Side-chain replacements in a minibinder against a hemerythrin-like protein

The target was a hemerythrin-like domain-containing protein from unclassified Opitutaceae, possibly a single domain of it.

Target sequence: MLTWTSDFETGIEAIDADHLRLIGGLNELEGALADGQGSARISGVLQFLEIYAAEHFAREEQCMNRFRCPAAAANKKAHEQFVAKFSAAKSRIANSPGSCAYVAAQTHRELCDWVVTHILRVDLSLRGCTGQPKPSSA

Starting binder: MSKKERLERIIRRLKREYEERYKNDDDELGKKLDRKFAEKLESGEYSDEQLDDFEEMAKSDDPYVRAILLKILSQ

Backbone model:
């Protein structure tokens, strides 16, 4: 279960709201897994996460481009790789429903690790690029 | 092998791991888990497809995957 901390704050309200929504979706996936939900429900949660991630990444990329952040190209590549994990997971579940909980659990772990790392490193780089100060708590 | 026997093997594998983790834990938690496992064994609610999934999870090298399986079977 991921918990929001002030270390995640970029100071850009729309980006912080997106990150909170992504964390909430990852926690929903963990909950659905722990409840033993079937493949249709798990796939639905993965699909909503994919949509949320794509929407967030589009806003973040646009912001980095507007401010000419040096990390913009590397960030876009990282976003593309992250989104591809959803497509791969959905395909594996569709091809082998008897691995649904296994694939989704592995995917969830990978996504959580990725989300924390990228929130702390890449999105804070965006904040530095836009001149936003670090929020009050660490 | 029957569905009940398959589930028993999955639970035994999980208990081996959590027994090591909970050596210093409250004995009441272990008793609660054993009651929940017994309930799952008697219900017989899982399909063969679900049991295939659980077997794969129990054998996973990833402790997170095994922790999710524990949550499923101890609800």
């Amino acid at each position: 279960m991921l918990t929001w901390t002030s270390d995640f704050e970029t100071g850009i309200e729309a980006i912080d709201a997106d990150h909170l929504r992504l964390i909430g979706g990852l926690n929903e996936l963990e909950g659905a897994l722990a409840d033993g939900q079937g493949s249709a429900r798990i796939s639905g949660v993965l699909q909503f996460l994919e949509i949320y991630a794509a929407e967030h990444f589009a806003r973040e990329e646009q912001c980095m481009n507007r401010f000419r952040c040096p990390a913009a190209a590397a960030n876009k590549k990282a976003h593309e790789q992250f989104v591809a994990k959803f497509s791969a997971a959905k395909s594996r579940i569709a091809n082998s429903p008897g691995s649904c909980a296994y694939v989704a659990a592995q995917t969830h772990r990978e996504l959580c690790d990725w989300v924390v790392t990228h929130i702390l490193r890449v999105d804070l780089s965006l904040r530095g690029c836009t001149g936003q100060p670090k929020p009050s708590s660490a | 092998m029957s569905k009940k026997e398959r589930l028993e093997r999955i639970i035994r594998r999980l208990k081996r791991e959590y027994e090591e983790r909970y050596k210093n834990d409250d004995d009441e938690l272990g008793k609660k888990l054993d009651r929940k496992f017994a309930e799952k064994l008697e219900s017989g609610e899982y399909s063969d497809e679900q049991l295939d999934d659980f077997e794969e999870m129990a054998k996973s090298d990833d402790p997170y995957v095994r922790a999710i399986l524990l949550k499923i079977l101890s609800q």

Every structure and binding outcome here was computed, and none was measured in an experiment.

Mutant 1. On this prediction, Glu49→Lys + Ile72→Thr + Gln75→Met would weaken binding. In the starting binder, Glu49 had rested against the target's Pro97 and Gly98, Ile72 against its Leu33, Ala34 and Gly36, and Gln75 had hydrogen-bonded to its Ala34 backbone. The mutant could not be placed reliably, and no single replacement could be blamed. The starting binder remained the working design.

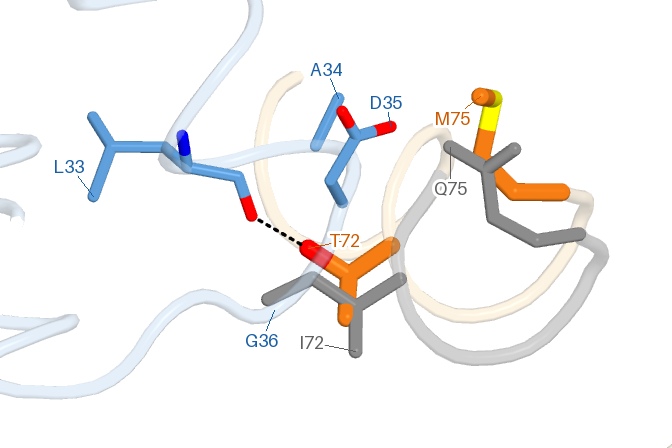
Ile72→Thr and Gln75→Met near the target's Leu33, Ala34 and Gly36, with old side chains gray, new ones orange and target residues blue. Only one of the repeated predictions is pictured each time, with dashes for its possible hydrogen bonds; a bond that most other predictions lack is treated as absent in the text.

Mutant 2. With Asp53→Glu, the complex was expected to form less readily. Asp53, in the binder's third helix, had hydrogen-bonded to the target's backbone at Gly98, Cys100, Ala101 and Tyr102, where a loop runs into a helix. Exposed backbone NH groups at a helix start suit a carboxylate. Glutamate kept the charge yet gave no dependable complex, suggesting that its extra carbon spoiled the fit.

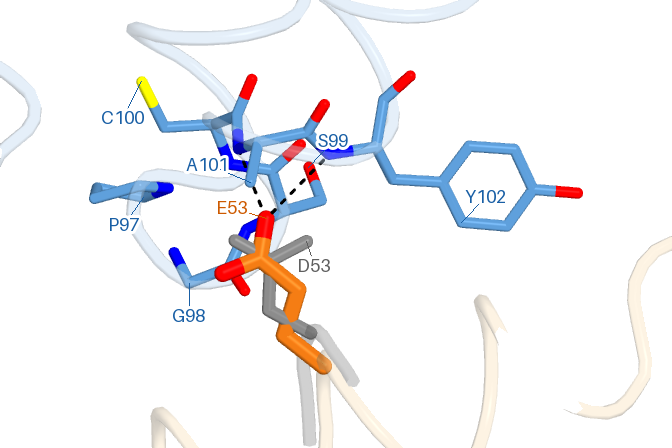
Asp53→Glu beside target residues Pro97 to Tyr102.

Mutant 3. Ser60→Lys + Tyr64→Asp + Ile72→Glu hurt predicted binding. The binder's Ser60 had only grazed the target's Tyr102, but Tyr64 had lain against the target's Ala105, His108 and Arg109, hydrogen-bonding to the histidine. The mutant's position was uncertain. Losing the ring or putting a charge by the target's nonpolar Leu33 and Ala34 might have mattered, but neither was tested alone.

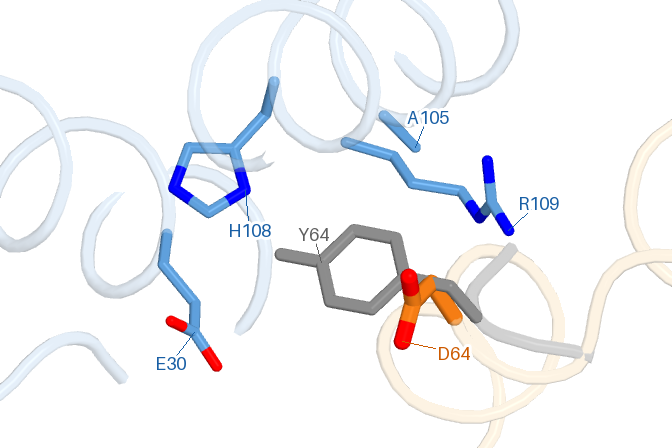
Tyr64→Asp laid onto the earlier pose, near the target's Ala105, His108 and Arg109.

Mutant 4. The computed change in binding for Glu49→Asp + Asp53→His was a decrease. No trustworthy arrangement emerged to show the new contacts. Histidine is bulkier than aspartate and lacks its negative charge, so it may have disrupted the hydrogen bonds to the target's backbone, though this pair could not separate the two replacements.

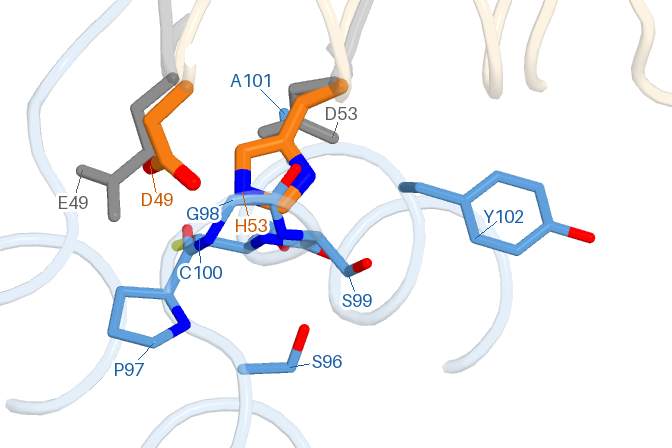
Asp53→His and Glu49→Asp laid onto the earlier pose, along target residues Ser96 to Tyr102.

Mutant 5. The modelled outcome of Met57→Gln + Ser60→Val was a loss in engagement of the target. The binder's Met57 had nestled against the target's Ala101 and Tyr102. Glutamine has similar length but a polar tip, perhaps a poor match for that surface. With no reliable structure and a second replacement present, this remained a guess.

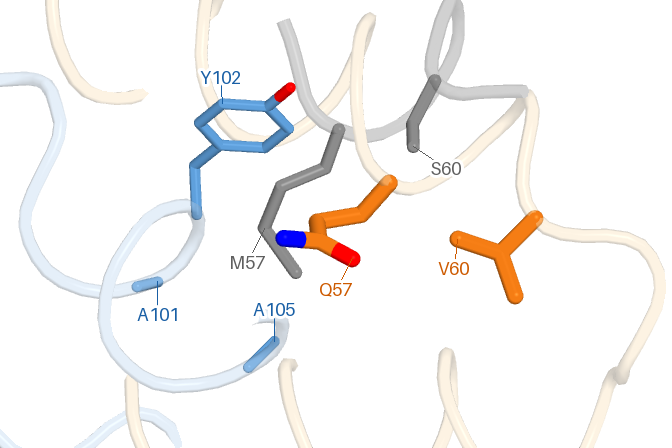
Met57→Gln and Ser60→Val laid onto the earlier pose, by the target's Ala101, Tyr102 and Ala105.

Mutant 6. Met57→Tyr was predicted to make binding weaker. This time position 57 changed alone, and the binder again lacked a convincing placement. The space beside the target's Ala101 and Tyr102 probably suited a slender, flexible, nonpolar chain better than a rigid ring.

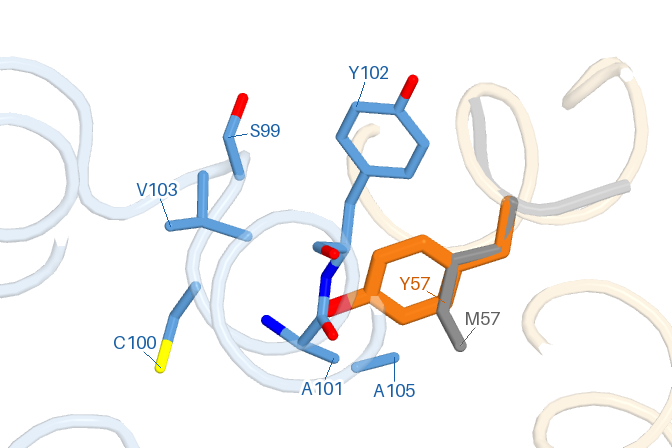
Met57→Tyr laid onto the earlier pose, near the target's Ala101, Tyr102 and Ala105.

Mutant 7. After Lys71→Trp, the complex was predicted to form less readily. Lys71, in the binder's fourth helix, had made a salt bridge with the target's Glu30 and leaned on its Ala34. Tryptophan cannot supply that charge pairing and adds bulk, either of which could explain why no clear binding arrangement appeared.

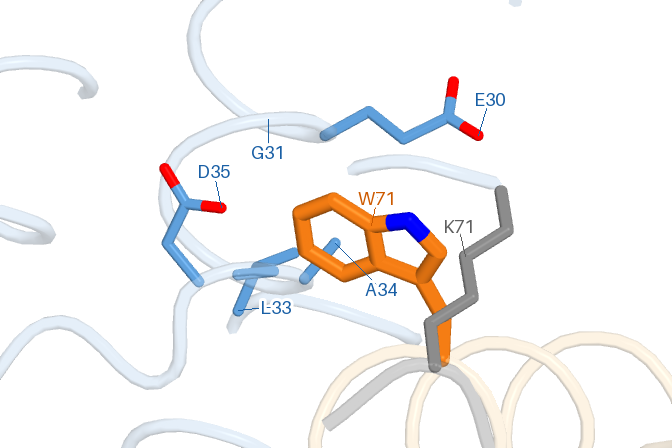
Lys71→Trp laid onto the earlier pose, near the target's Glu30 and Ala34.

Mutant 8. Ser60→Asp helped predicted binding greatly. Where serine had hardly reached the target's Tyr102 from a binder loop, aspartate pressed against it and formed a hydrogen bond, a natural role for a carboxylate beside a tyrosine. The binder's Asp53 gained a hydrogen bond to the target's Ser99 and contact with Tyr102, while letting go of Gly98. The binder's Gln50 also met the target's Ser99, and Glu49 left the target's Pro97. The gain may therefore have reflected both the new bond and a resettled interface. This became the working design.

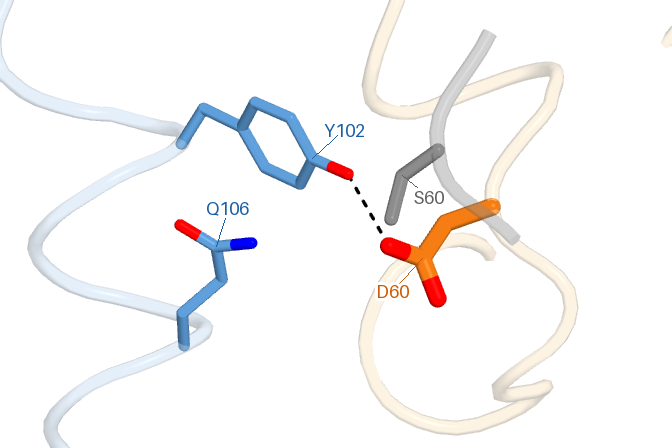
Ser60→Asp beside the target's Tyr102 and Gln106.

Mutant 9. For Glu49→Lys, the computed change in binding was a large decrease. The binder's Glu49 had been touching only the target's Gly98, and with lysine the complex could not be modelled with confidence. The position seemed to dislike a long, positive side chain, but that modest contact did not explain the size of the loss.

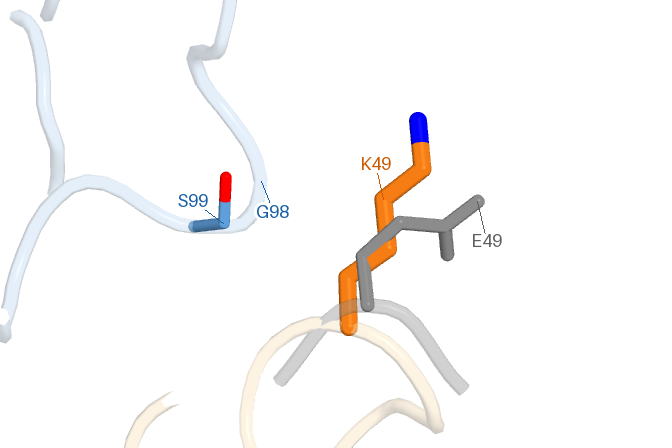
Glu49→Lys near the target's Gly98 and Ser99.

Mutant 10. The predicted result of Asp53→Leu was a severe loss of engagement. Asp53 had been hydrogen-bonding to the target's Ser99 and to the backbone of its Ala101 and Tyr102. Leucine has a similar branched shape but no side-chain hydrogen-bond acceptors, and it yielded no reliable complex. Together with the glutamate result, this suggested that the site needed both polarity and short reach.

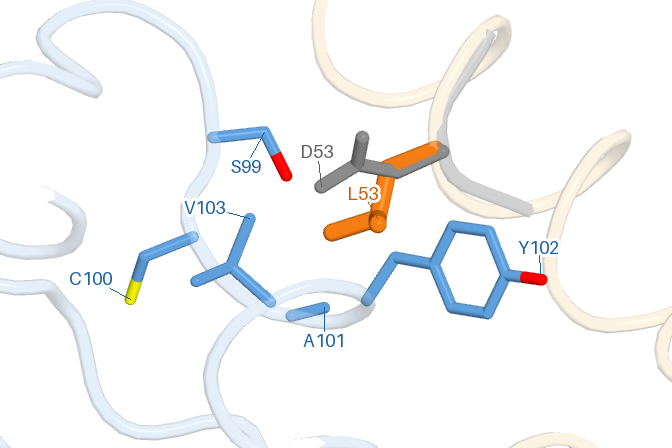
Asp53→Leu laid onto the earlier pose, beside target residues Ser99 to Val103.

Mutant 11. On this prediction, Glu56→Trp would make binding much weaker. The binder's Glu56 had lain against the target's Tyr102, and tryptophan did the same, so the contacts did not explain the drop. Placing one aromatic ring beside another was no guarantee of a better interface.

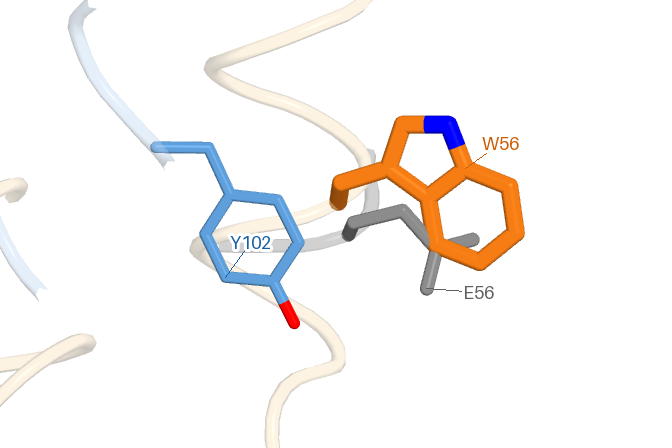
Glu56→Trp beside the target's Tyr102.

Mutant 12. With Asp60→Arg + Val65→Ala + Lys71→Arg, the complex was expected to form far less readily. The binder's Asp60 and Val65 had both contacted the target's Tyr102, and Lys71 its Ala34. No credible placement remained. Reversing the charge at 60 and shrinking 65 could each have disturbed the hold on the tyrosine, but the three replacements could not be judged separately.

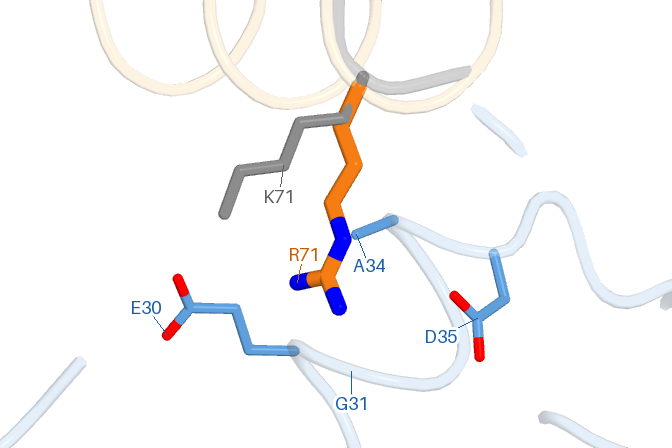
Lys71→Arg laid onto the earlier pose, near the target's Glu30 and Ala34.

Mutant 13. Asp60→Met + Ile72→Leu hurt modelled binding badly. In the working design, the binder's Ile72 had only brushed the target's Leu33, Ala34 and Ala101, whereas Asp60 held a hydrogen bond to its Tyr102. Losing that carboxylate was the likelier cause, although the mutant's structure was too uncertain to clear leucine.

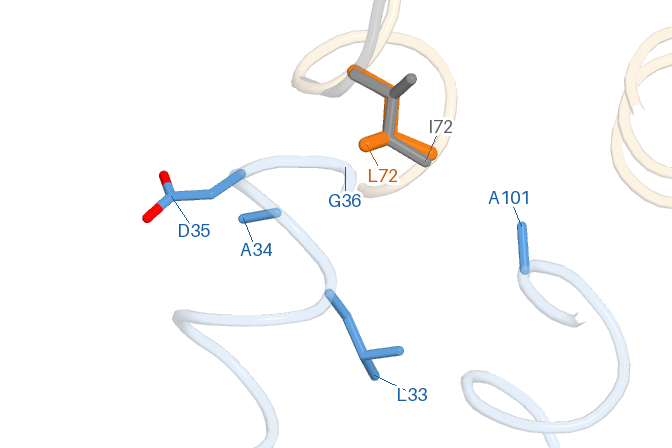
Ile72→Leu laid onto the earlier pose, near the target's Leu33, Ala34 and Ala101.

Mutant 14. The computed change in binding for Asp53→Trp + Val65→Ile was a steep decrease. The binder's Trp53 lay along the target's Gly98, Ser99 and Tyr102, and both it and Glu49 hydrogen-bonded to the target's Ser96. Ile65 extended valine's contact with the target's Tyr102 to Ala105 and Gln106, while the binder's Gln50 left the target's Ser99. Aspartate's hydrogen bonds to Ser99 and the target's backbone were gone, and the new contacts apparently did not make up for them.

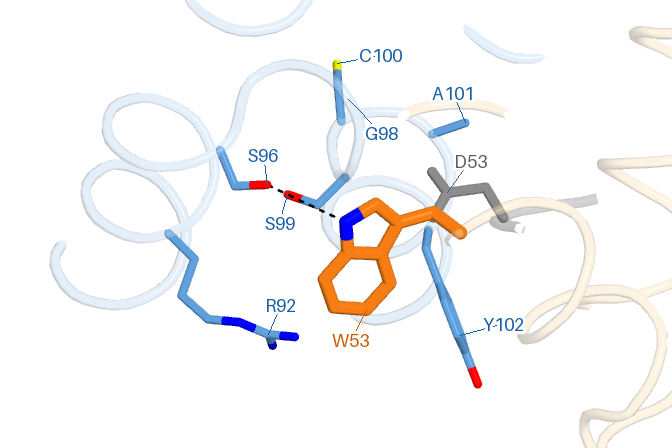
Asp53→Trp among the target's Ser96, Gly98, Ser99 and Tyr102.

Mutant 15. The modelled outcome of Ser47→Thr + Glu49→Asp was improved engagement. Like their predecessors, the binder's Thr47 skimmed the target's Gly98 and Asp49 rested on it, so the contacts offered no explanation. Because Asp49 was tolerated here, histidine became the likelier culprit in mutant 4. Both replacements joined Asp60 in the working design.

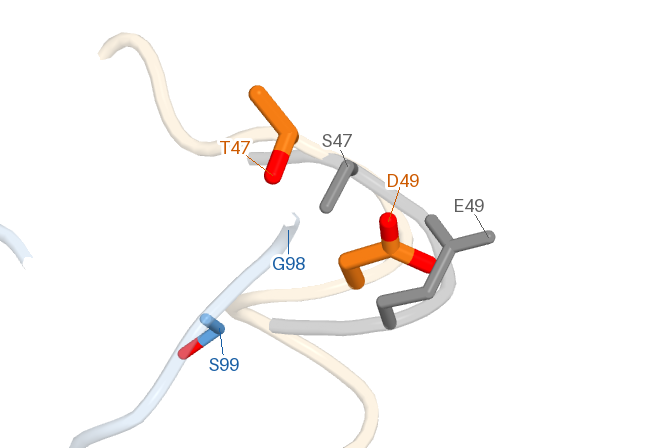
Glu49→Asp and Ser47→Thr near the target's Gly98 and Ser99.

Mutant 16. Phe54→Tyr + Tyr64→Arg + Ile72→Val was predicted to strengthen binding. The binder's Arg64 gave up tyrosine's hydrogen bond to the target's His108 and made a salt bridge with its Asp113, despite approaching the target's positive Arg109. Tyr54 still only grazed the target's Ala101, and Val72 kept the contact with its Ala34. Elsewhere, the binder's Asp53 and Val65 gained contact with the target's Ala101 and Ala105 respectively, and Ile68 shifted from the target's Ala105 to Leu33. The binder's Gln50 and Gln75 lost their links to the target's Ser99 and Ala34. The salt bridge was a plausible contributor, but no replacement was isolated, and all three entered the working design.

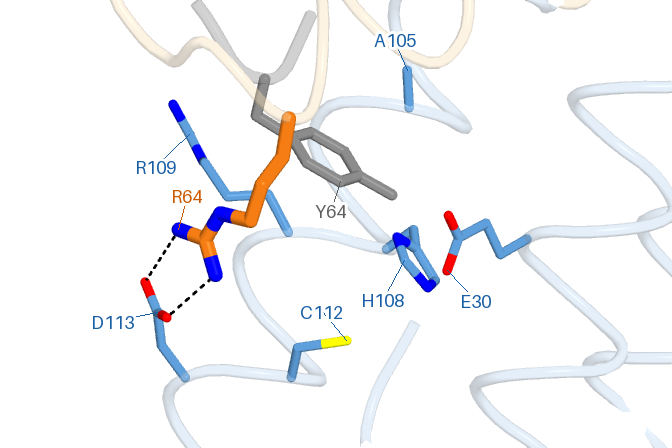
Tyr64→Arg near the target's His108, Arg109 and Asp113.

Mutant 17. With Asp60→Ile, the complex was expected to form much less readily. By now the binder's Asp60 had a salt bridge with the target's Arg109 as well as its hydrogen bond to Tyr102. Isoleucine could offer neither, and the binder found no dependable position. This single replacement supported the inference that the carboxylate mattered, and the working design kept it.

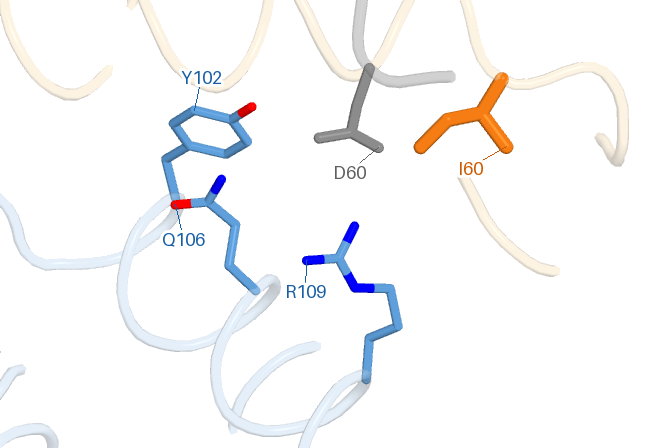
Asp60→Ile laid onto the earlier pose, near the target's Tyr102, Gln106 and Arg109.

The best design overall was mutant 16, carrying Ser47→Thr + Glu49→Asp + Phe54→Tyr + Ser60→Asp + Tyr64→Arg + Ile72→Val. Its predicted binding was far better than that of the starting binder, and its interface was modelled with confidence.

Final binder: MSKKERLERIIRRLKREYEERYKNDDDELGKKLDRKFAEKLESGEYTDDQLDDYEEMAKDDDPRVRAILLKVLSQ

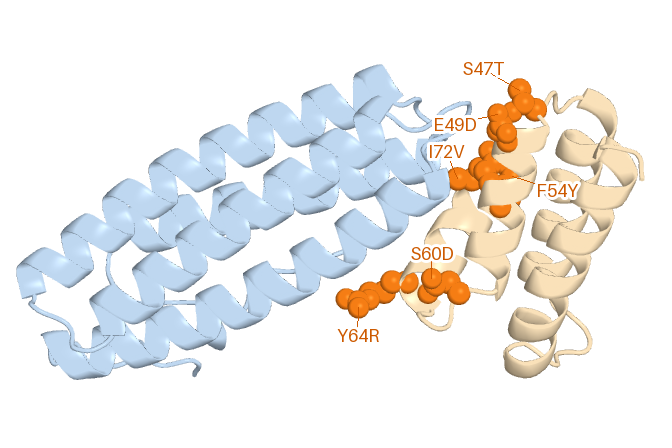
The whole final complex, with the target pale blue, the binder pale orange and side chains that differ from the start as orange spheres.

Above all, the predictions favored two short carboxylates on the binder: Asp53 to hydrogen-bond with the target's Ser99 and the backbone of Ala101 and Tyr102, and Asp60 to engage the target's Tyr102 and Arg109. Around that tyrosine, they favored keeping the binder's acidic Glu56, flexible Met57 and small, nonpolar Val65, with Asp62 nearby against the target's Arg109.

Along the binder's fourth helix, the favored design paired positive side chains with target acids, Arg64 with Asp113 and Lys71 with Glu30, and set nonpolar Ile68 and Val72 against the target's Leu33 and Ala34. An acidic residue at binder position 49 suited the edge by the target's Gly98. The support for Thr47, Asp49, Tyr54, Arg64 and Val72 came only from combinations.

The predictions argued against lengthening Asp53 or removing its charge, putting nonpolar or positive side chains at binder position 60, placing lysine at 49, and introducing large aromatic rings at 56, 57 or 71.